Editing a minibinder against a GP-PDE domain-containing protein

The target, a GP-PDE domain-containing protein from Gemmatimonadota, or possibly one domain of it: MASDPLALSGAVEIIAHRGFSARAPENTIAALTLALEEGATAVEFDLRTAGDGNPVLMHDETLNRTTNGIGNVEELSLEQLAQLDAGSWFNSTFEGERVPSLTEALECLKVQVKTIFAELKGGGKNQNLLNVVSITRAAGLLEKTVFIAKDWSLLDELRRHAPEALIGPIVERREQTQGALTRFTNDPRCLLDFDARILLQDPKIALYAKQNGMEIAVWTVDKIADAELLLNLGVRRITTNQVGRMLAWARTL

The starting design, a helical minibinder of 94 residues: MLSESEEEILELAREIMEETVKEYRNSSLEEFGDSFLSEFLSKNPDLIDDEDDKEYIRNMAQSFMYHYKRYGISDEVIDELLDNFSDMLEDFFR

Backbone model:
Amino acid sequence: MASDPLALSGAVEIIAHRGFSARAPENTIAALTLALEEGATAVEFDLRTAGDGNPVLMHDETLNRTTNGIGNVEELSLEQLAQLDAGSWFNSTFEGERVPSLTEALECLKVQVKTIFAELKGGGKNQNLLNVVSITRAAGLLEKTVFIAKDWSLLDELRRHAPEALIGPIVERREQTQGALTRFTNDPRCLLDFDARILLQDPKIALYAKQNGMEIAVWTVDKIADAELLLNLGVRRITTNQVGRMLAWARTL
Amino acid sequence: MLSESEEEILELAREIMEETVKEYRNSSLEEFGDSFLSEFLSKNPDLIDDEDDKEYIRNMAQSFMYHYKRYGISDEVIDELLDNFSDMLEDFFR
């Protein structure tokens, strides 16, 4: 047996939300690269499926907010998505940034990254999860990737293609906590990925999850005071937009 | 739930955005963002002193103007963009 797949070597893991999204356009190579340049060892990004079945980095179902395009991601091929400007909405310095494929994102991360949090965005019926697993395995990064999802059935389906995959059911509401524990207890390759507000509002939930042997990550934490409270609860994985601020804080620990 | 002062700040930010659009609709995104941030800070002294937070707010204003230039002729579209901006700013203060 390899070492604990979710073990942390430091006091806290700072996870760059969609890359360094406070300073670069979310879900782009620029945002991922900037996070690594600033010293992050963990990144998070969102996966959707293009019209031709290729996984791409995109948070929204539509193109409108983060590109110069209009309409649904799933209506365009990877080649068509790659023609869009995904940076100018953020500022002119990033003109020419593209919607990355999963392959491109993994290529830019593979030398430096320690952990990837890849969110599976369910749109419905035809998740291309075999393709996601295949690309991630081919990059040599499957053992470093935690697949997270709000729709927990996507994690079950992904696991049918890769039983060894690390997973993280996203907990958005406090009432989901007991269900997540019931479903995922005793899985050493699973963490719970909480909306931080749940744990800040009811700290006993963090203690209960840890008593049940579950590793915990939280999102999205941009304030040092909240990060300190969460660390005091034993939460050691923090997803943030403010990567520079959180890395500086982590170095004082 | 927002306090009364937070609701007043959001309402003021919306008004500043509307005024900045009128004056700077033909400016660069960077000039627009700088103008919004400058006015926002002048009307809310000491509200924000962290440079990363100031940059985040500047970028919200730039993103608003980017979409305004692409979509923003009708009053309905402008109101939608202002609502999205207000939601982002509300999340920032939470």

The site lay mostly on target loops, which the binder met with its third helix. From that helix, Tyr56 rested on target Ala22, Asn59 on target Phe90, Tyr66 on target Ser88 and Trp89, and Tyr71 on target Ile70. Binder His67 and Arg70 hydrogen-bonded to the backbone of the target loop around Arg65 and Asn68. Binder Asp50 and Asp53 formed salt bridges with target Arg245.

Every structure and outcome here came from computer prediction, and none was measured.

1. With H67E+R94L, predicted affinity fell sharply from that of the starting design. Binder His67 had lain against target Arg65 and bonded to its backbone. The binder's terminal Arg94 had made a backbone hydrogen bond to target Lys223, while sitting near the like charge of target Arg197. Losing the histidine may have outweighed any relief of repulsion, but the variant could not be placed reliably, and neither edit was tested alone.

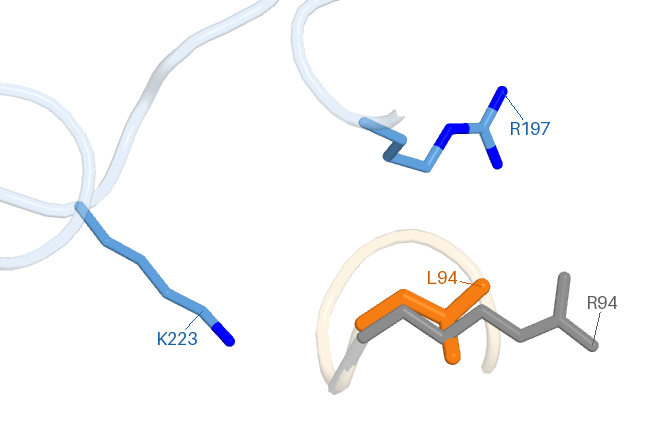
R94L laid onto the earlier design's pose, with the old side chain in gray, the new one in orange, and target Arg197 and Lys223 in blue. The close-ups each come from a single predicted structure, whose polar contacts are dashed; the text follows the consensus of the predictions, so the two can differ.

2. Y56F+N59D, both in helix 3, was predicted to weaken binding greatly. One edit removed a hydroxyl from the ring on target Ala22, and the other put a negative charge where asparagine had met target Phe90. A carboxylate pays to shed water beside a nonpolar ring, though without a dependable pose the blame could not be assigned.

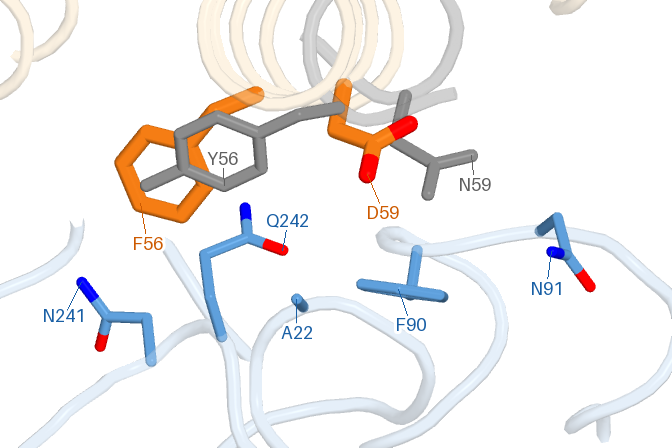
Y56F+N59D, shown with target Ala22, Phe90, Asn91, Asn241 and Gln242.

3. N59W+Y71W brought a large fall in predicted affinity. Tryptophans replaced the helix 3 residues that had touched target Phe90 and Ile70, and no trustworthy pose emerged. Although both partners were hydrophobic, one or both sites may have lacked room for so large a ring.

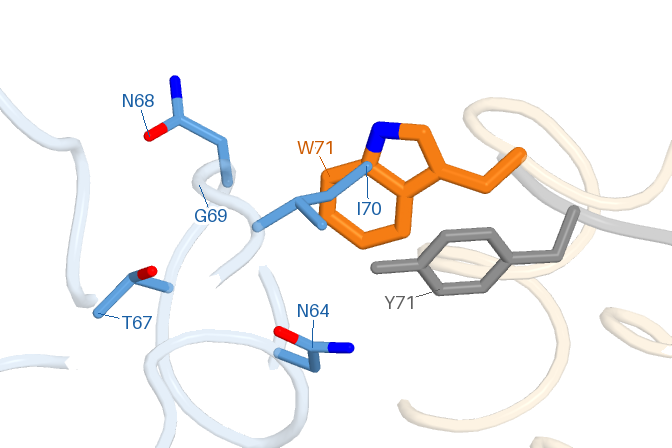
Y71W beside the target loop bearing Asn64, Asn68 and Ile70.

4. The single edit D52K left predicted binding far weaker. Binder Asp52, early in helix 3, had only grazed target Gln242 and Arg245, so lost contacts explained little. The variant's placement was uncertain, but a positive charge near that arginine may have been unfavorable.

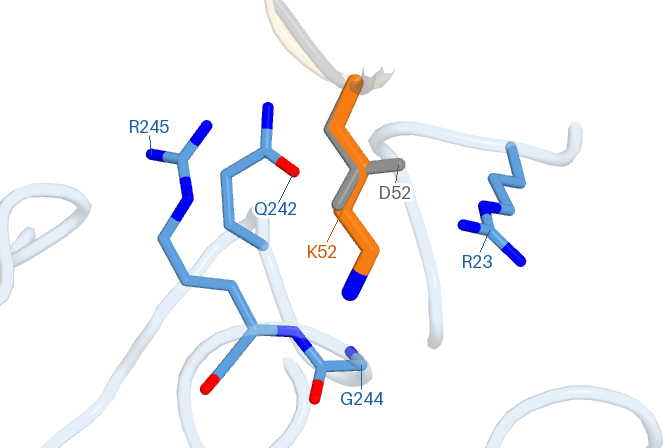
D52K laid onto the earlier design's pose, with target Arg23, Gln242, Gly244 and Arg245.

5. For E30R+D53Y, predicted affinity dropped steeply, and the starting design remained the best so far. Binder Glu30, in helix 2, had hydrogen-bonded to target Ser92, and binder Asp53 had paired with target Arg245. Tyrosine could not supply that salt bridge, a plausible cost, though two edits and no reliable pose left the cause open.

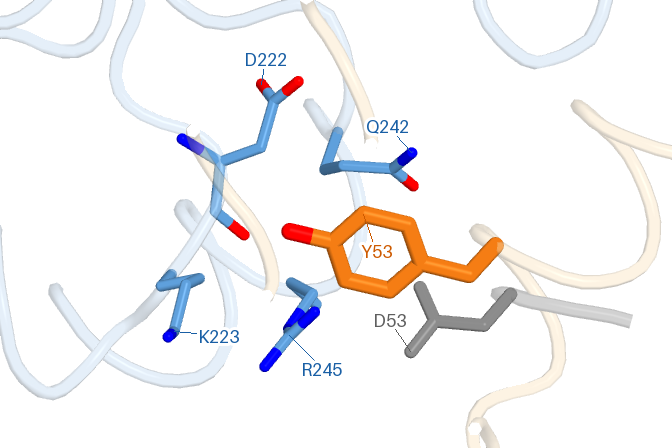
D53Y with target Asp222, Lys223, Gln242 and Arg245.

6. Y71L was predicted to strengthen binding and was carried forward. Leucine, late in helix 3, sat against target Ile70 as tyrosine had, and the smaller aliphatic side chain perhaps fitted it more comfortably. Elsewhere, binder Arg94 came into contact with target Arg197, while binder Glu30 and Gln62 lost their hydrogen bonds to the backbone of target Ser92 and Phe90. Those bonds were apparently dispensable.

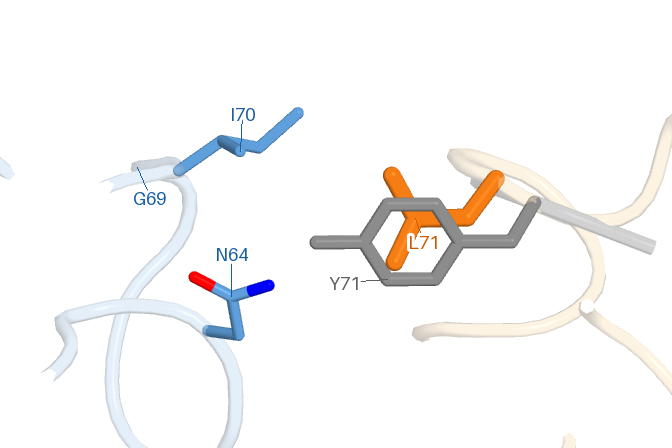
Y71L with target Asn64, Gly69 and Ile70.

7. Adding M17A+F92Y raised predicted affinity, and this variant became the best design so far. Binder Phe92, in helix 4, had made no lasting target contact, whereas tyrosine lay against target Ala22 and Gln242 and hydrogen-bonded to the latter. Binder position 17, in helix 1, stayed off the interface, so the tyrosine was the likelier contributor, though no variant isolated it. Binder Glu6 also gained a salt bridge to target Lys223 as binder Arg94 lost its bond there. Binder Met60 settled on target Phe90, and binder Asn59 left that ring to hydrogen-bond with target Asn91.

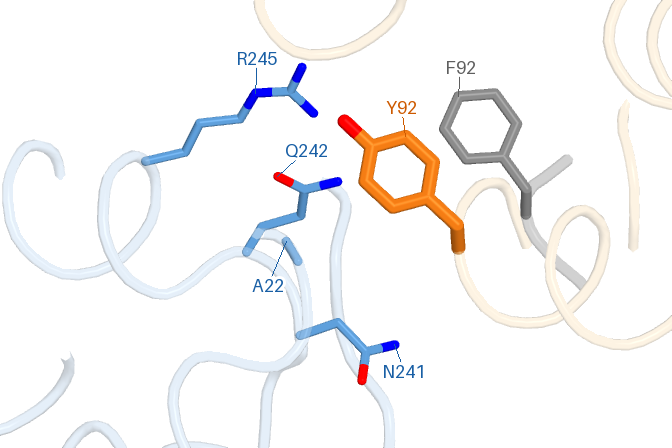
F92Y with target Ala22, Asn241, Gln242 and Arg245.

8. D50Q left predicted affinity about the same and was not kept. In the binder loop before helix 3, the salt bridge to target Arg245 became a hydrogen bond. A neutral polar partner seemed sufficient here, perhaps because binder Asp53 still offered a negative charge.

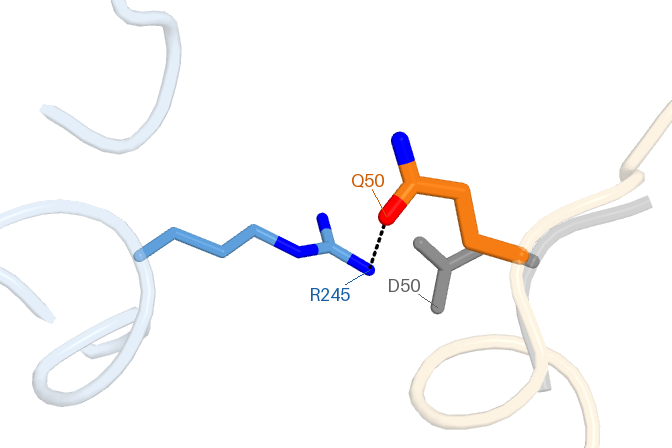
D50Q with target Arg245.

9. D50E+M88D was predicted to weaken binding severely. Glutamate kept the charge at binder position 50 but scarcely reached target Arg245. Binder Met88, in helix 4, had nestled against target Arg65 and Trp89, whereas aspartate only brushed the arginine. A short, charged side chain was probably a poor substitute against tryptophan, though either edit could have mattered. Binder Asn59 also lost its bond to target Asn91, and binder Asn84 its contact with target Arg65.

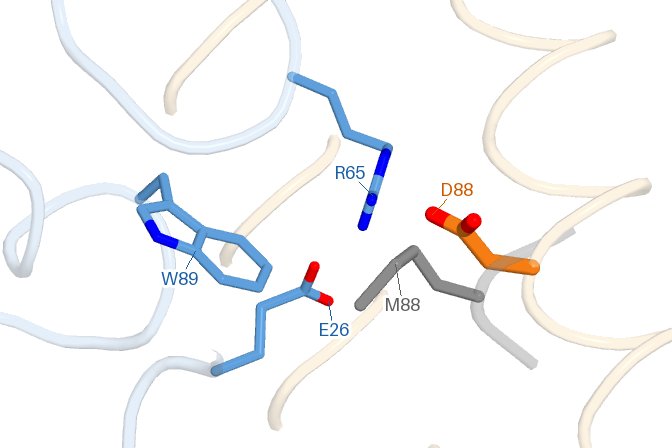
M88D with target Glu26, Arg65 and Trp89.

10. With K22G+L71F, predicted affinity fell. Binder position 22 had no persistent target contact before or after, and phenylalanine still met target Ile70, but the pose shifted. Among other changes, binder Asp52 gained a salt bridge to target Arg245, while binder Glu6, Tyr56 and Asn59 lost contacts with target Lys223, Ala22 and Asn91. Glycine may have loosened helix 1, or the ring may have fitted less well than leucine.

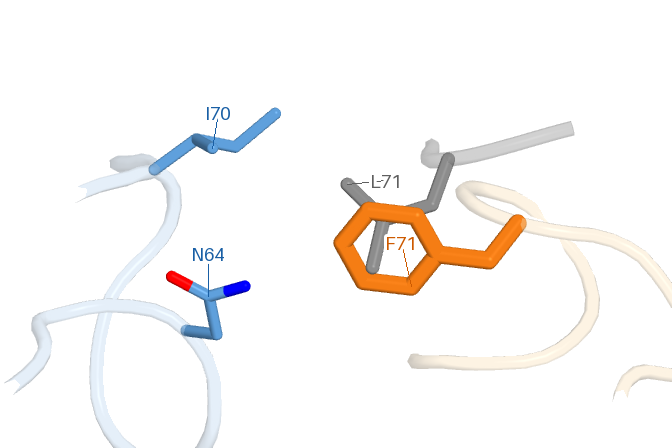
L71F with target Asn64 and Ile70.

11. F32Y+L71F also lowered predicted affinity. Binder position 32, in helix 2, remained off the interface, and the new phenylalanine rested on target Ile70. Contacts appeared, including a hydrogen bond from binder Asp53 to target Gln242, but binder Arg70 lost its bond to the backbone of target Asn64, and binder Asn84 left target Arg65. Suspicion fell on L71F, the edit shared with the previous variant.

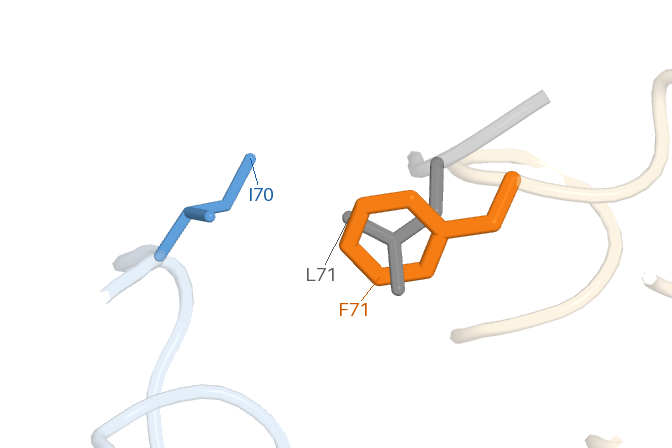
L71F with target Ile70.

12. F93Y produced a large drop in predicted affinity. Either ring at this helix 4 position only skimmed target Lys223, so local contacts did not explain the result. Farther away, binder Asn59 traded target Asn91 for Phe90, and binder Asn84 lost target Arg65. The added hydroxyl may have disturbed the binder's own packing.

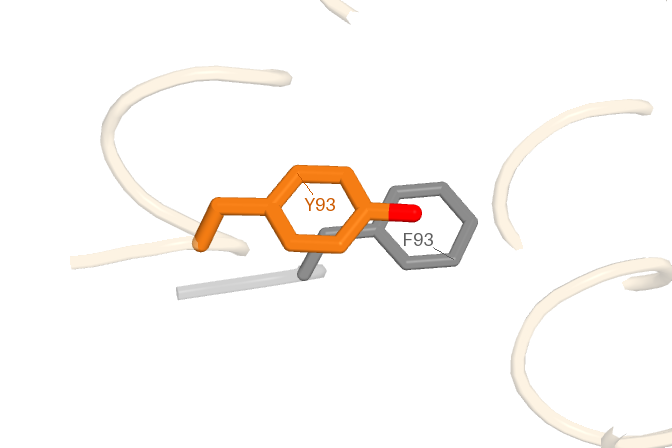
F93Y, with no target residue near enough to draw.

13. Y66V was predicted to make binding much weaker. Binder Tyr66 had spread its ring over target Ser88 and Trp89, and the variant had no reliable pose. Valine was probably too short to cover that surface, and its branching near the backbone may also have suited helix 3 poorly.

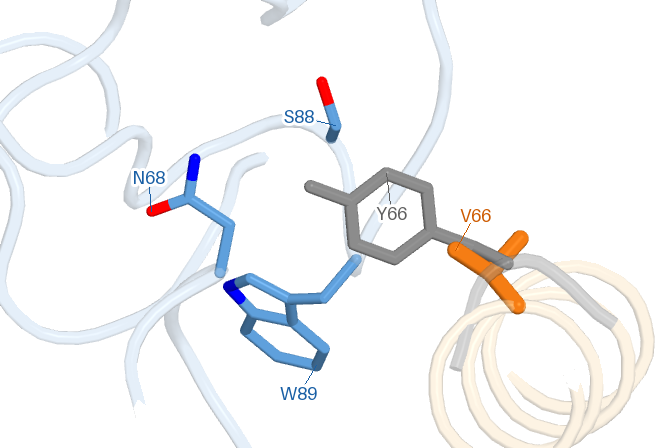
Y66V with target Asn68, Ser88 and Trp89.

14. After D83A, predicted affinity fell a long way. Neither side chain at this helix 4 position held a steady contact with the target. Even so, binder Glu6, Tyr56 and Asn59 lost their contacts with target Lys223, Ala22 and Asn91. The effect seemed indirect, and the contacts did not reveal its cause.

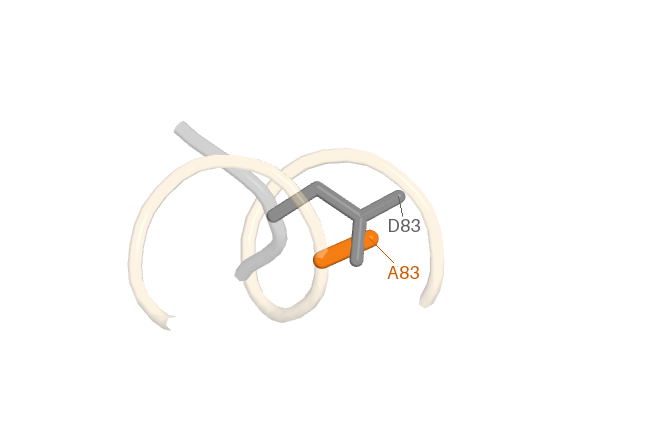
D83A, with no target residue within drawing distance.

15. E80Q made little difference to predicted affinity, and the best design so far stood. Neither the acid nor the amide engaged the target consistently, so the charge at this helix 4 position appeared unimportant.

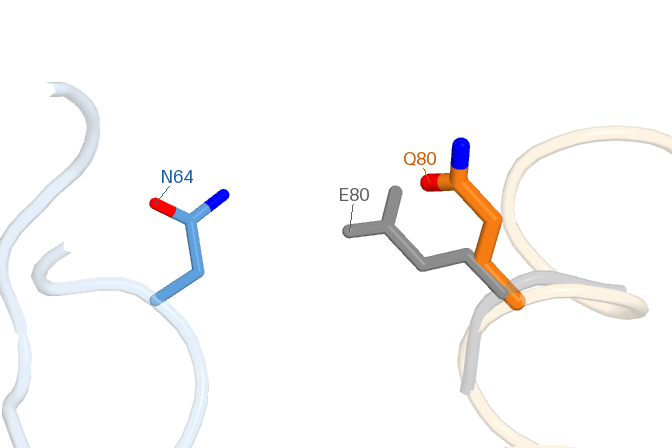
E80Q with target Asn64.

16. N84F weakened predicted binding. Binder Asn84, in helix 4, had leaned on target Arg65, while phenylalanine met target Asn64 instead. A bulky nonpolar ring was perhaps a poorer match for this polar loop.

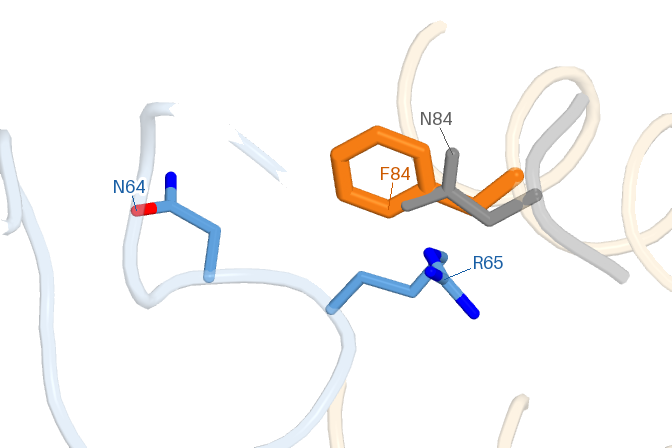
N84F with target Asn64 and Arg65.

17. With L71F alone, predicted affinity fell sharply. Phenylalanine kept the contact with target Ile70, but binder Asn84 lost target Arg65, and binder Asn59 regained target Phe90. This isolated the edit and suggested that a rigid ring seated the helix less well than leucine did. Why the two paired versions suffered less was unclear.

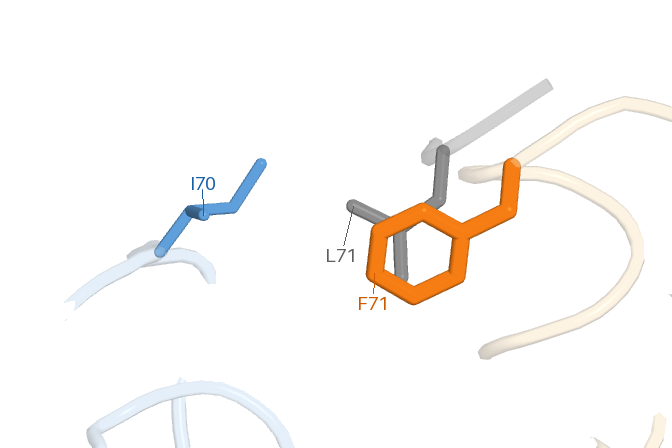
L71F beside target Ile70.

The best design overall was variant 7, carrying M17A+Y71L+F92Y. Its predicted affinity was far above that of the start, and its interface was modelled with confidence.

Its sequence: MLSESEEEILELAREIAEETVKEYRNSSLEEFGDSFLSEFLSKNPDLIDDEDDKEYIRNMAQSFMYHYKRLGISDEVIDELLDNFSDMLEDYFR

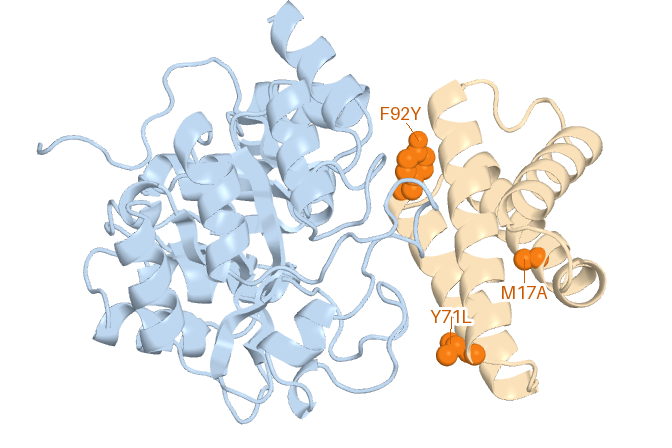
The whole final complex, with the target in pale blue, the binder in pale orange and the M17A+Y71L+F92Y side chains as orange spheres.

What, then, did this target want from a binder? The predictions favored well-fitted nonpolar contacts on its loops. The clearest cases were leucine rather than an aromatic ring at binder position 71, against target Ile70, and tyrosine rather than valine at binder position 66, against target Ser88 and Trp89. Binder Met60 and Met88 also lay against that tryptophan. Binder Tyr92 offered both a ring and a hydrogen bond to target Gln242, though its benefit was seen only together with M17A.

Around these contacts, the favored design placed polar partners. Binder His67 and Arg70 bonded to the target backbone between Asn64 and Gly69, binder Asn59 bonded to target Asn91, and binder Asn84 touched target Arg65. Binder Glu6 paired with target Lys223, and binder Asp50 and Asp53 with target Arg245, although glutamine served about as well at position 50.

The predictions disfavored lysine at binder position 52 and phenylalanine at 71 or 84. They also disfavored alanine at 83 and tyrosine at 93, so a binder position with little target contact was not necessarily free to change.